A tryptophan on one of the target's helices lies at the centre of the site, with framework and loop residues of a nanobody gathered around it. The target is a GIY-YIG domain-containing protein from Pseudonocardiaceae, possibly just one domain of it. All structures and effects on binding are computed rather than measured.

Target sequence: MSVYAYLVCDKNKRFMYLGKPVRDEDDSINRFSAGPGSNSANVELTKSLWKFLADNADGTFRVVYDHGREFDMITENYVEIGNDAIGAIDFPDYIRDWHG

Starting nanobody sequence: QVQLVESGGGSVQAGGSLRLSCAASGTTSNYIVMGWFRQAPGKEREGVAALFIQSGTTYYADSVKGRFTVSLDNAKNTVYLQMNSLKPEDTALYYCAALVLHEISFDADLFLLYWGQGTQVTVSA

A model of the two together, with the target as the first chain:
Amino acid sequence: MSVYAYLVCDKNKRFMYLGKPVRDEDDSINRFSAGPGSNSANVELTKSLWKFLADNADGTFRVVYDHGREFDMITENYVEIGNDAIGAIDFPDYIRDWHG
Amino acid sequence: QVQLVESGGGSVQAGGSLRLSCAASGTTSNYIVMGWFRQAPGKEREGVAALFIQSGTTYYADSVKGRFTVSLDNAKNTVYLQMNSLKPEDTALYYCAALVLHEISFDADLFLLYWGQGTQVTVSA
């Protein structure tokens, strides 16, 4: 059973897919996995995360999980980054015009 | 609770090199990603390079790829930016930033974004 993590900025009503958390023995997060895929997917996620932090630098962040009790409210009311669904922005589109 | 202190900025002629440091301090923290932004006068802040602390995955802006290297010294909780083949367009105030996990709760984890005060890099033609 997979659990997916999202970084949420409530001030700007934006959230972005982080992938599956991979944790060390002490429960610290080792990395976020975008699933079985190439290093380019991890670089794309890292670039998108860096842009997301810049775009939302005026806010605070939390991570929510797709099994959490408020996930439906966030998906219904916030703009998603990292999904190709209608109303969301996938990673390539998100970073296309961002030169760094 | 967390402080980021940059150093290593300065003036250099085009083609030169500089190494920026960002030392992270605090009583405890799970650092998730650290890296660098820059902002030149009259321009938007732009990302330069980032590193996921535990996995070592890196990202570089296209304009710096091949010239800049981000790296981590685990023993000192310090991230570096090695800047080679510097160009006048690299002139900017360089900021260290870190996303830090502070609290685990059943509903959500608390992450905070920290910024350094910035260090000036000036590259003359």

Numbering runs sequentially along each chain and follows no antibody scheme. Initially, that tryptophan, target Trp50, contacts binder Val33, Phe37, Ala50, Tyr59 and Ala97. The binder's CDR2 lies against the same helical region, while CDR3 reaches target Leu53 and the strand bearing Phe61 and Val63. Each trial makes substitutions in the best nanobody so far, the parent sequence, and is compared with it.

The first trial examines Ser55 to Gln with Leu113 to Ile. Binding is predicted to be diminished. In CDR2, Ser55 has no consistent target contact, whereas Leu113 in CDR3 rests against target Leu53, Ala57 and Phe61. The variant cannot be placed reliably. Isoleucine branches nearer the backbone and may fit this hydrophobic patch less well, although either substitution could be responsible.

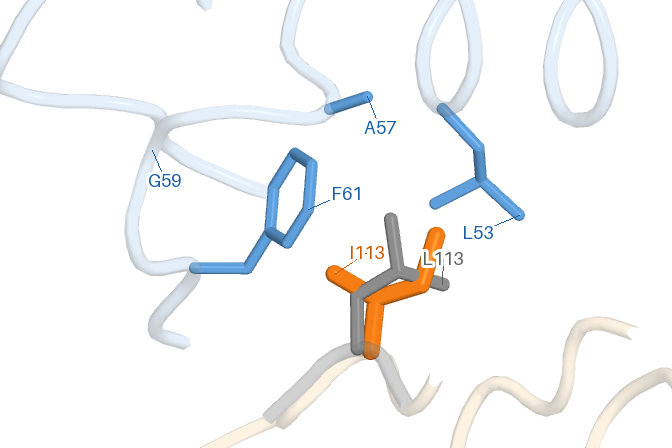
Leu113 to Ile near target Leu53, Ala57 and Phe61, with the old side chain gray, the new one orange and target residues blue. These views use one predicted model apiece and draw its polar contacts as dashes; the description keeps to bonds found in a majority of the models.

From what the model says, Thr57 to Met with Tyr59 to Asp likely diminishes binding. Within CDR2, Thr57 touches target Asn42, and Tyr59 spans target Thr46, Lys47, Trp50 and Trp98. The new arrangement is uncertain, but a short, charged aspartate could hardly replace the ring's broad contact.

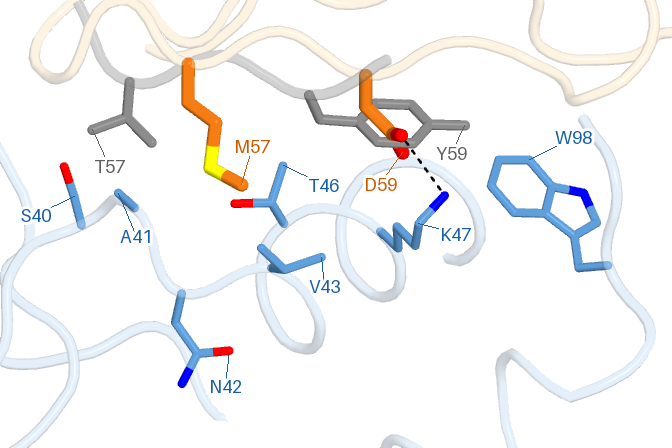
Tyr59 to Asp and Thr57 to Met near target Asn42, Thr46, Lys47 and Trp98.

Engagement of the target by the Leu99 to Gly variant is predicted to wane sharply. This CDR3 leucine sits against target Leu7 and Leu53, and without it no dependable complex emerges. Glycine presumably leaves a hydrophobic gap and may also loosen the loop.

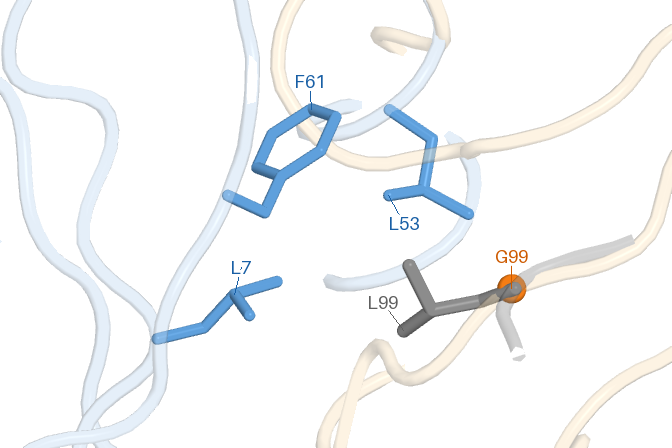
Leu99 to Gly, laid onto the parent's pose, near target Leu7, Leu53 and Phe61.

Here Gly35 to Trp and Phe52 to Val are examined together. Predicted binding is greatly diminished, and the variant's position is unresolved. Gly35 in CDR1 only grazes target Trp50, while Phe52 in CDR2 covers target Leu45, Thr46 and Leu49. The pair may crowd the first site while underfilling the second.

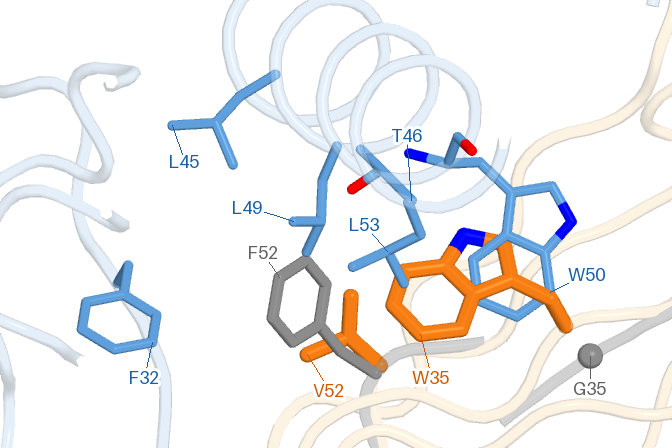
Phe52 to Val and Gly35 to Trp, laid onto the parent's pose, near target Thr46, Leu49 and Trp50.

According to the model, Leu101 to Tyr with Leu113 to Pro likely weakens binding. These CDR3 leucines meet target Ile29 and the patch around target Leu53, respectively, and their replacements have no trustworthy placement. Proline might distort the base of the loop, though its effect is inseparable from the tyrosine's.

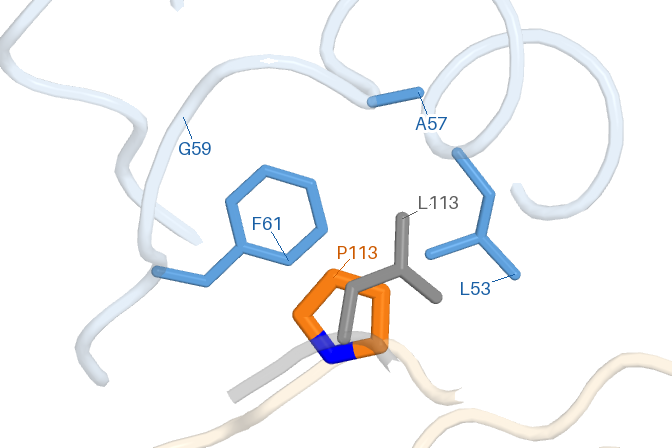
Leu113 to Pro near target Leu53, Ala57 and Phe61.

With Ser55 to Arg and Asp109 to Pro, predicted engagement wanes. Ser55 has no lasting contact to lose, but Asp109 in CDR3 forms a salt bridge with target Arg23, a hydrogen bond to target Tyr65 and a backbone hydrogen bond with target Val63. No reliable structure results. Proline lacks both the charge and the backbone NH, which may contribute.

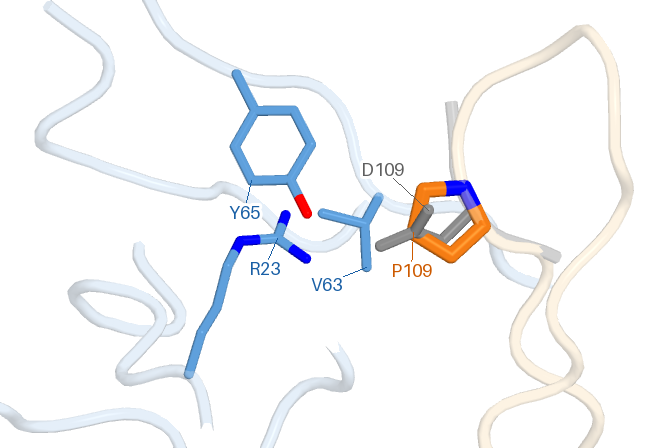
Asp109 to Pro near target Arg23, Val63 and Tyr65.

The next trial examines Phe52 to Tyr. Binding is predicted to be greatly enhanced by it. The ring keeps its contacts with target Leu45, Thr46 and Leu49, adds target Ala34 and gains a hydrogen bond to the backbone of target Leu18, a residue that binder Ile32 now also touches. The added hydroxyl plausibly anchors a ring that already fits, outweighing a few contacts lost elsewhere. Tyr52 enters the parent sequence.

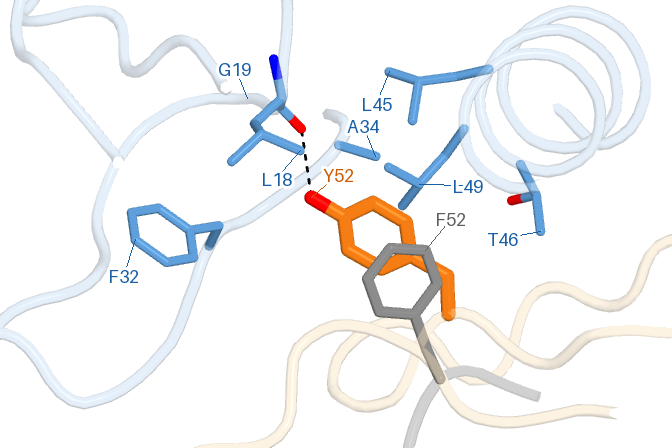
Phe52 to Tyr near target Leu18, Ala34, Leu45, Thr46 and Leu49.

In the model, Gln54 to Gly with Phe106 to Pro likely enhances binding. In CDR2, Gln54 lies against target Arg31, whereas glycine merely brushes target Arg31 and Phe32. Position 106 in CDR3 has no persistent contact before or after. Elsewhere, binder Leu101 gains target Phe32, while binder Asp109 loses its backbone bond to target Val63. The local contacts do not explain the gain, which may reflect altered loop shapes. Both substitutions are carried forward.

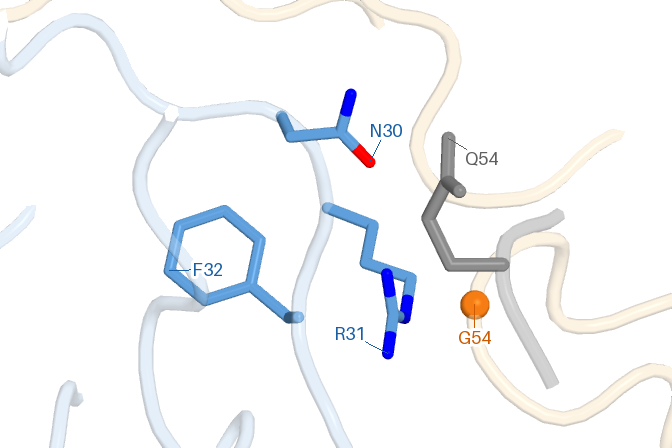
Gln54 to Gly near target Asn30, Arg31 and Phe32.

Engagement by the Gly35 to Ser variant is expected to fall steeply. The glycine's light contact with target Trp50 gives way to a complex that cannot be confidently modelled. Since serine suffices for this, and tryptophan also fares poorly in its pair, the position probably has no room for a side chain.

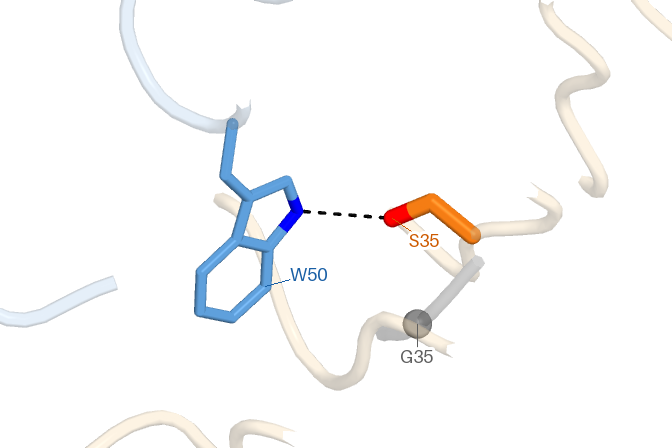
Gly35 to Ser beside target Trp50.

Here Ala50 to Ile is examined with Leu101 to Trp. Predicted binding is much diminished. Binder Ala50 in CDR2 abuts target Trp50, and Leu101 contacts target Ile29 and Phe32. The variant has no credible placement. Both substitutions add bulk at existing contacts, so crowding at either is possible.

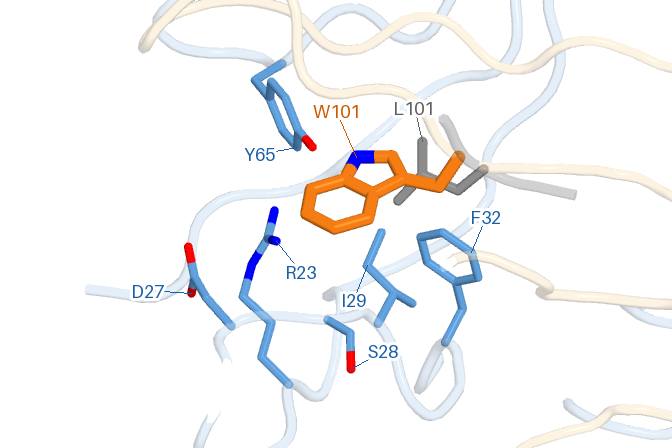
Leu101 to Trp near target Ile29 and Phe32.

From what the model says, Leu101 to Met with Asp109 to Val likely strengthens binding. Methionine preserves the contacts with target Ile29 and Phe32. Asp109, which by now only leans on target Val63, becomes a valine with no regular contact, and binder Phe37 gains target Trp98. A flexible side chain at 101 or the removal of an unpaired charge at 109 might help, but the contacts do not settle it. Both join the parent sequence.

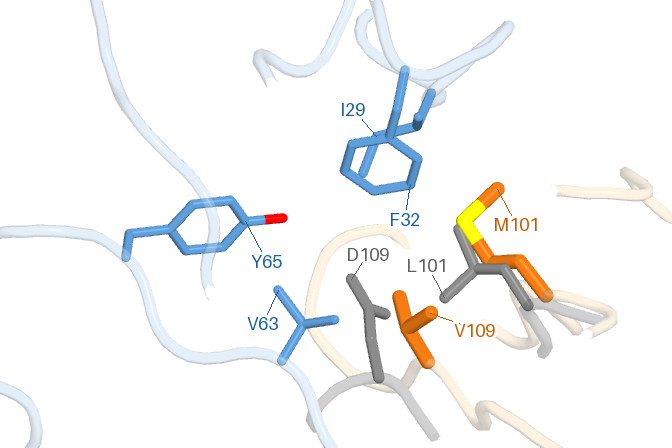
Leu101 to Met and Asp109 to Val near target Ile29, Phe32 and Val63.

For the Leu99 to Ser variant, computed engagement drops markedly. The leucine contacts target Leu7 and Leu53, while serine yields no dependable arrangement. A small polar group apparently serves this nonpolar spot no better than glycine does.

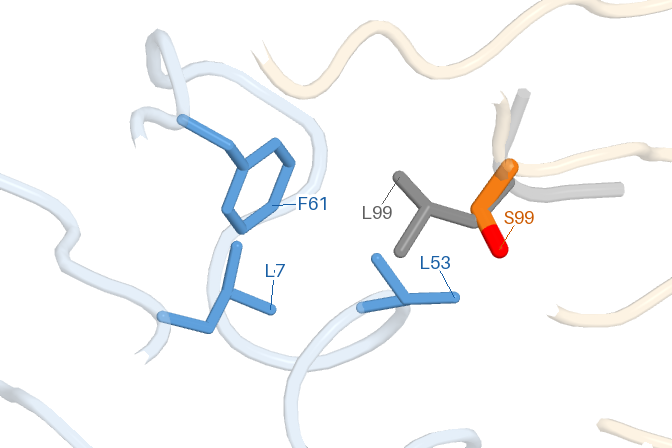
Leu99 to Ser near target Leu7, Leu53 and Phe61.

The following trial examines Gly54 to Trp with Phe111 to Tyr. Binding is predicted to be reduced. Tryptophan spreads over target Asn30, Arg31 and Phe32, making more contact than glycine. In CDR3, Tyr111 retains target Phe61 and Val63 but exchanges target Phe32 for Arg62. The hydroxyl may suit this hydrophobic surface poorly, though the pair leaves that open.

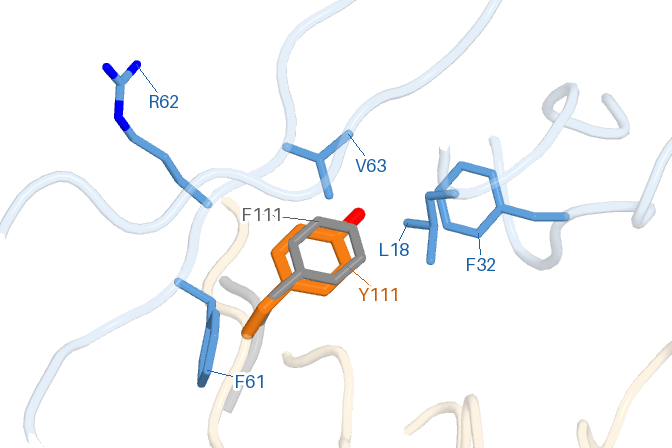
Phe111 to Tyr near target Phe32, Phe61, Arg62 and Val63.

The model indicates that Gly54 to Trp alone likely diminishes binding. Tryptophan now rests only on target Arg31. Despite new polar contacts elsewhere, binder Tyr52 loses its hydrogen bond to target Leu18 and binder Ile32 leaves target Phe32, suggesting that the bulk displaces its neighbours. The preceding loss therefore need not come from Tyr111.

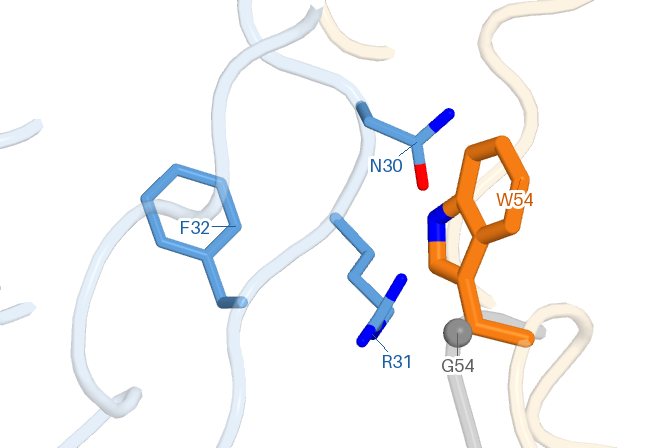
Gly54 to Trp near target Asn30, Arg31 and Phe32.

Engagement by the Phe111 to Met variant is predicted to intensify. Methionine keeps target Phe32, Phe61 and Val63, reaches target Leu7 and adds a backbone hydrogen bond with target Phe61. Nearby, binder Val109 forms a backbone bond with target Val63. The pliable side chain seems to let CDR3 settle along the target's strand. Met111 is retained in the parent sequence.

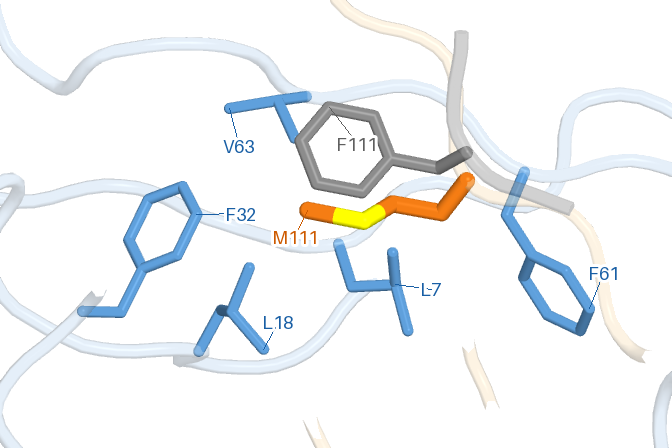
Phe111 to Met near target Leu7, Phe32, Phe61 and Val63.

Here Tyr52 to Gly and Leu99 to Val are examined. Predicted binding is severely diminished, with no reliable complex. Glycine can supply neither the tyrosine's bond to target Leu18 nor its contacts with target Phe32, Ala34, Thr46 and Leu49. Valine also shortens the side chain facing target Leu53, so both may contribute.

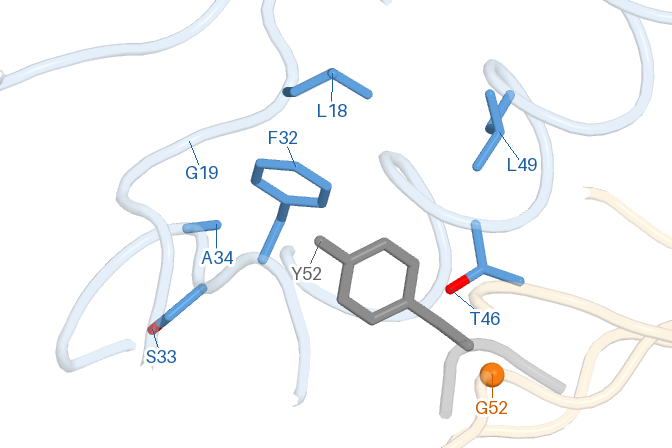
Tyr52 to Gly near target Leu18, Phe32, Ala34, Thr46 and Leu49.

By the model's account, Leu99 to Phe with Leu113 to Ile likely weakens binding greatly. Phe99 adds target Leu7 and Phe61 to the existing contact with target Leu53. Ile113, however, loses target Ala57 and scarcely reaches target Leu53 and Phe61. The ring may intrude on the patch these positions share, or isoleucine may simply fit it poorly.

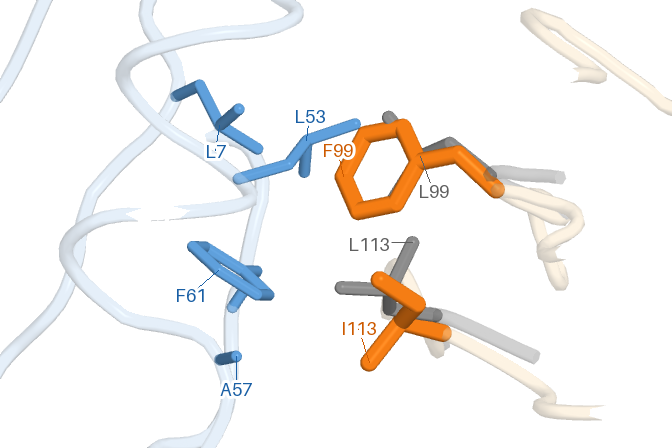
Leu99 to Phe and Leu113 to Ile near target Leu7, Leu53, Ala57 and Phe61.

With Ala97 to Gly and Leu99 to Ile, modelled engagement wanes sharply, and the variant's placement is uncertain. Glycine removes the CDR3 methyl group that meets target Trp50, while isoleucine reshapes the side chain facing target Leu53. Either could spoil a close fit against the helix.

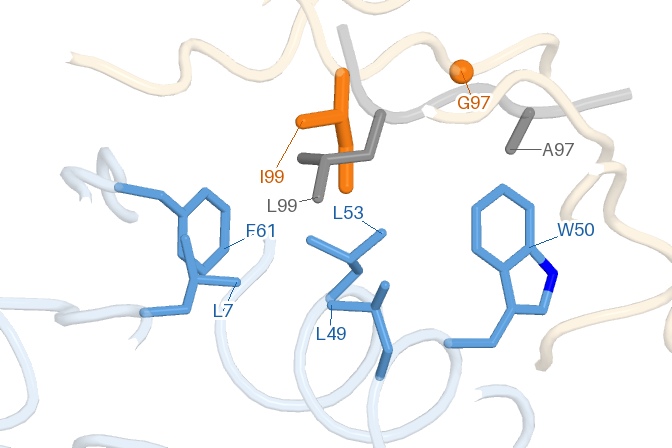
Leu99 to Ile and Ala97 to Gly near target Trp50 and Leu53.

Tyr52 to Asp is examined with Leu99 to Ile. Binding is predicted to be greatly diminished. Ile99 still contacts target Leu53, but Asp52 gives up the bond to target Leu18 and nearly all the ring's packing, only skimming target Thr46. Binder Trp36 also loses its backbone hydrogen bond to target Trp50. A short, charged group appears ill suited to this largely nonpolar site, although isoleucine may share responsibility.

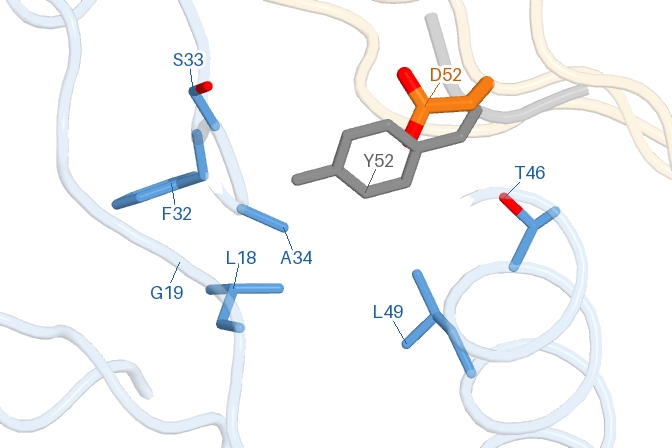
Tyr52 to Asp near target Leu18, Phe32, Ala34, Thr46 and Leu49.

The best design overall combines Phe52 to Tyr, Gln54 to Gly, Leu101 to Met, Phe106 to Pro, Asp109 to Val and Phe111 to Met. Its interface is modelled with confidence, and its predicted binding far exceeds that of the starting nanobody.

Final sequence: QVQLVESGGGSVQAGGSLRLSCAASGTTSNYIVMGWFRQAPGKEREGVAALYIGSGTTYYADSVKGRFTVSLDNAKNTVYLQMNSLKPEDTALYYCAALVMHEISPDAVLMLLYWGQGTQVTVSA

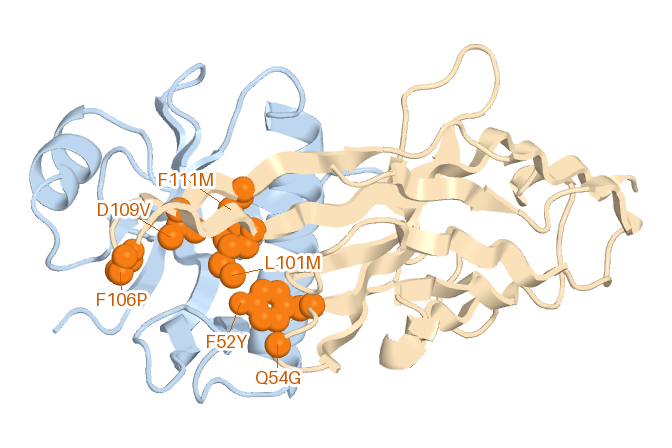
The whole final complex, with the target pale blue, the binder pale orange and side chains that differ from the start as orange spheres.

Against this target, the predictions favor a closely fitted, mostly hydrophobic interface around its Trp50 and Leu53. The binder surrounds that tryptophan with small residues, Gly35, Ala50 and Ala97, and aromatic ones, Phe37 and Tyr59. Single substitutions give the clearest preferences for the binder: glycine at 35, leucine at 99 against target Leu53, tyrosine at 52 to pack on the helix and bond to the backbone of target Leu18, and methionine at 111 along the strand bearing target Phe61 and Val63. Paired substitutions more tentatively support leucine at 113, methionine at 101 against target Ile29 and Phe32, and Pro106 and Val109 in CDR3.

The predictions disfavor adding a side chain at binder position 35, placing tryptophan rather than glycine at 54, or shrinking Leu99. With less certainty, they also disfavor losing the rings at 52 and 59, large aromatics at 101, and proline at 109 or 113. Extra contacts alone do not ensure better predicted binding, and the favored side chains are those that appear to fill their own site without displacing their neighbours.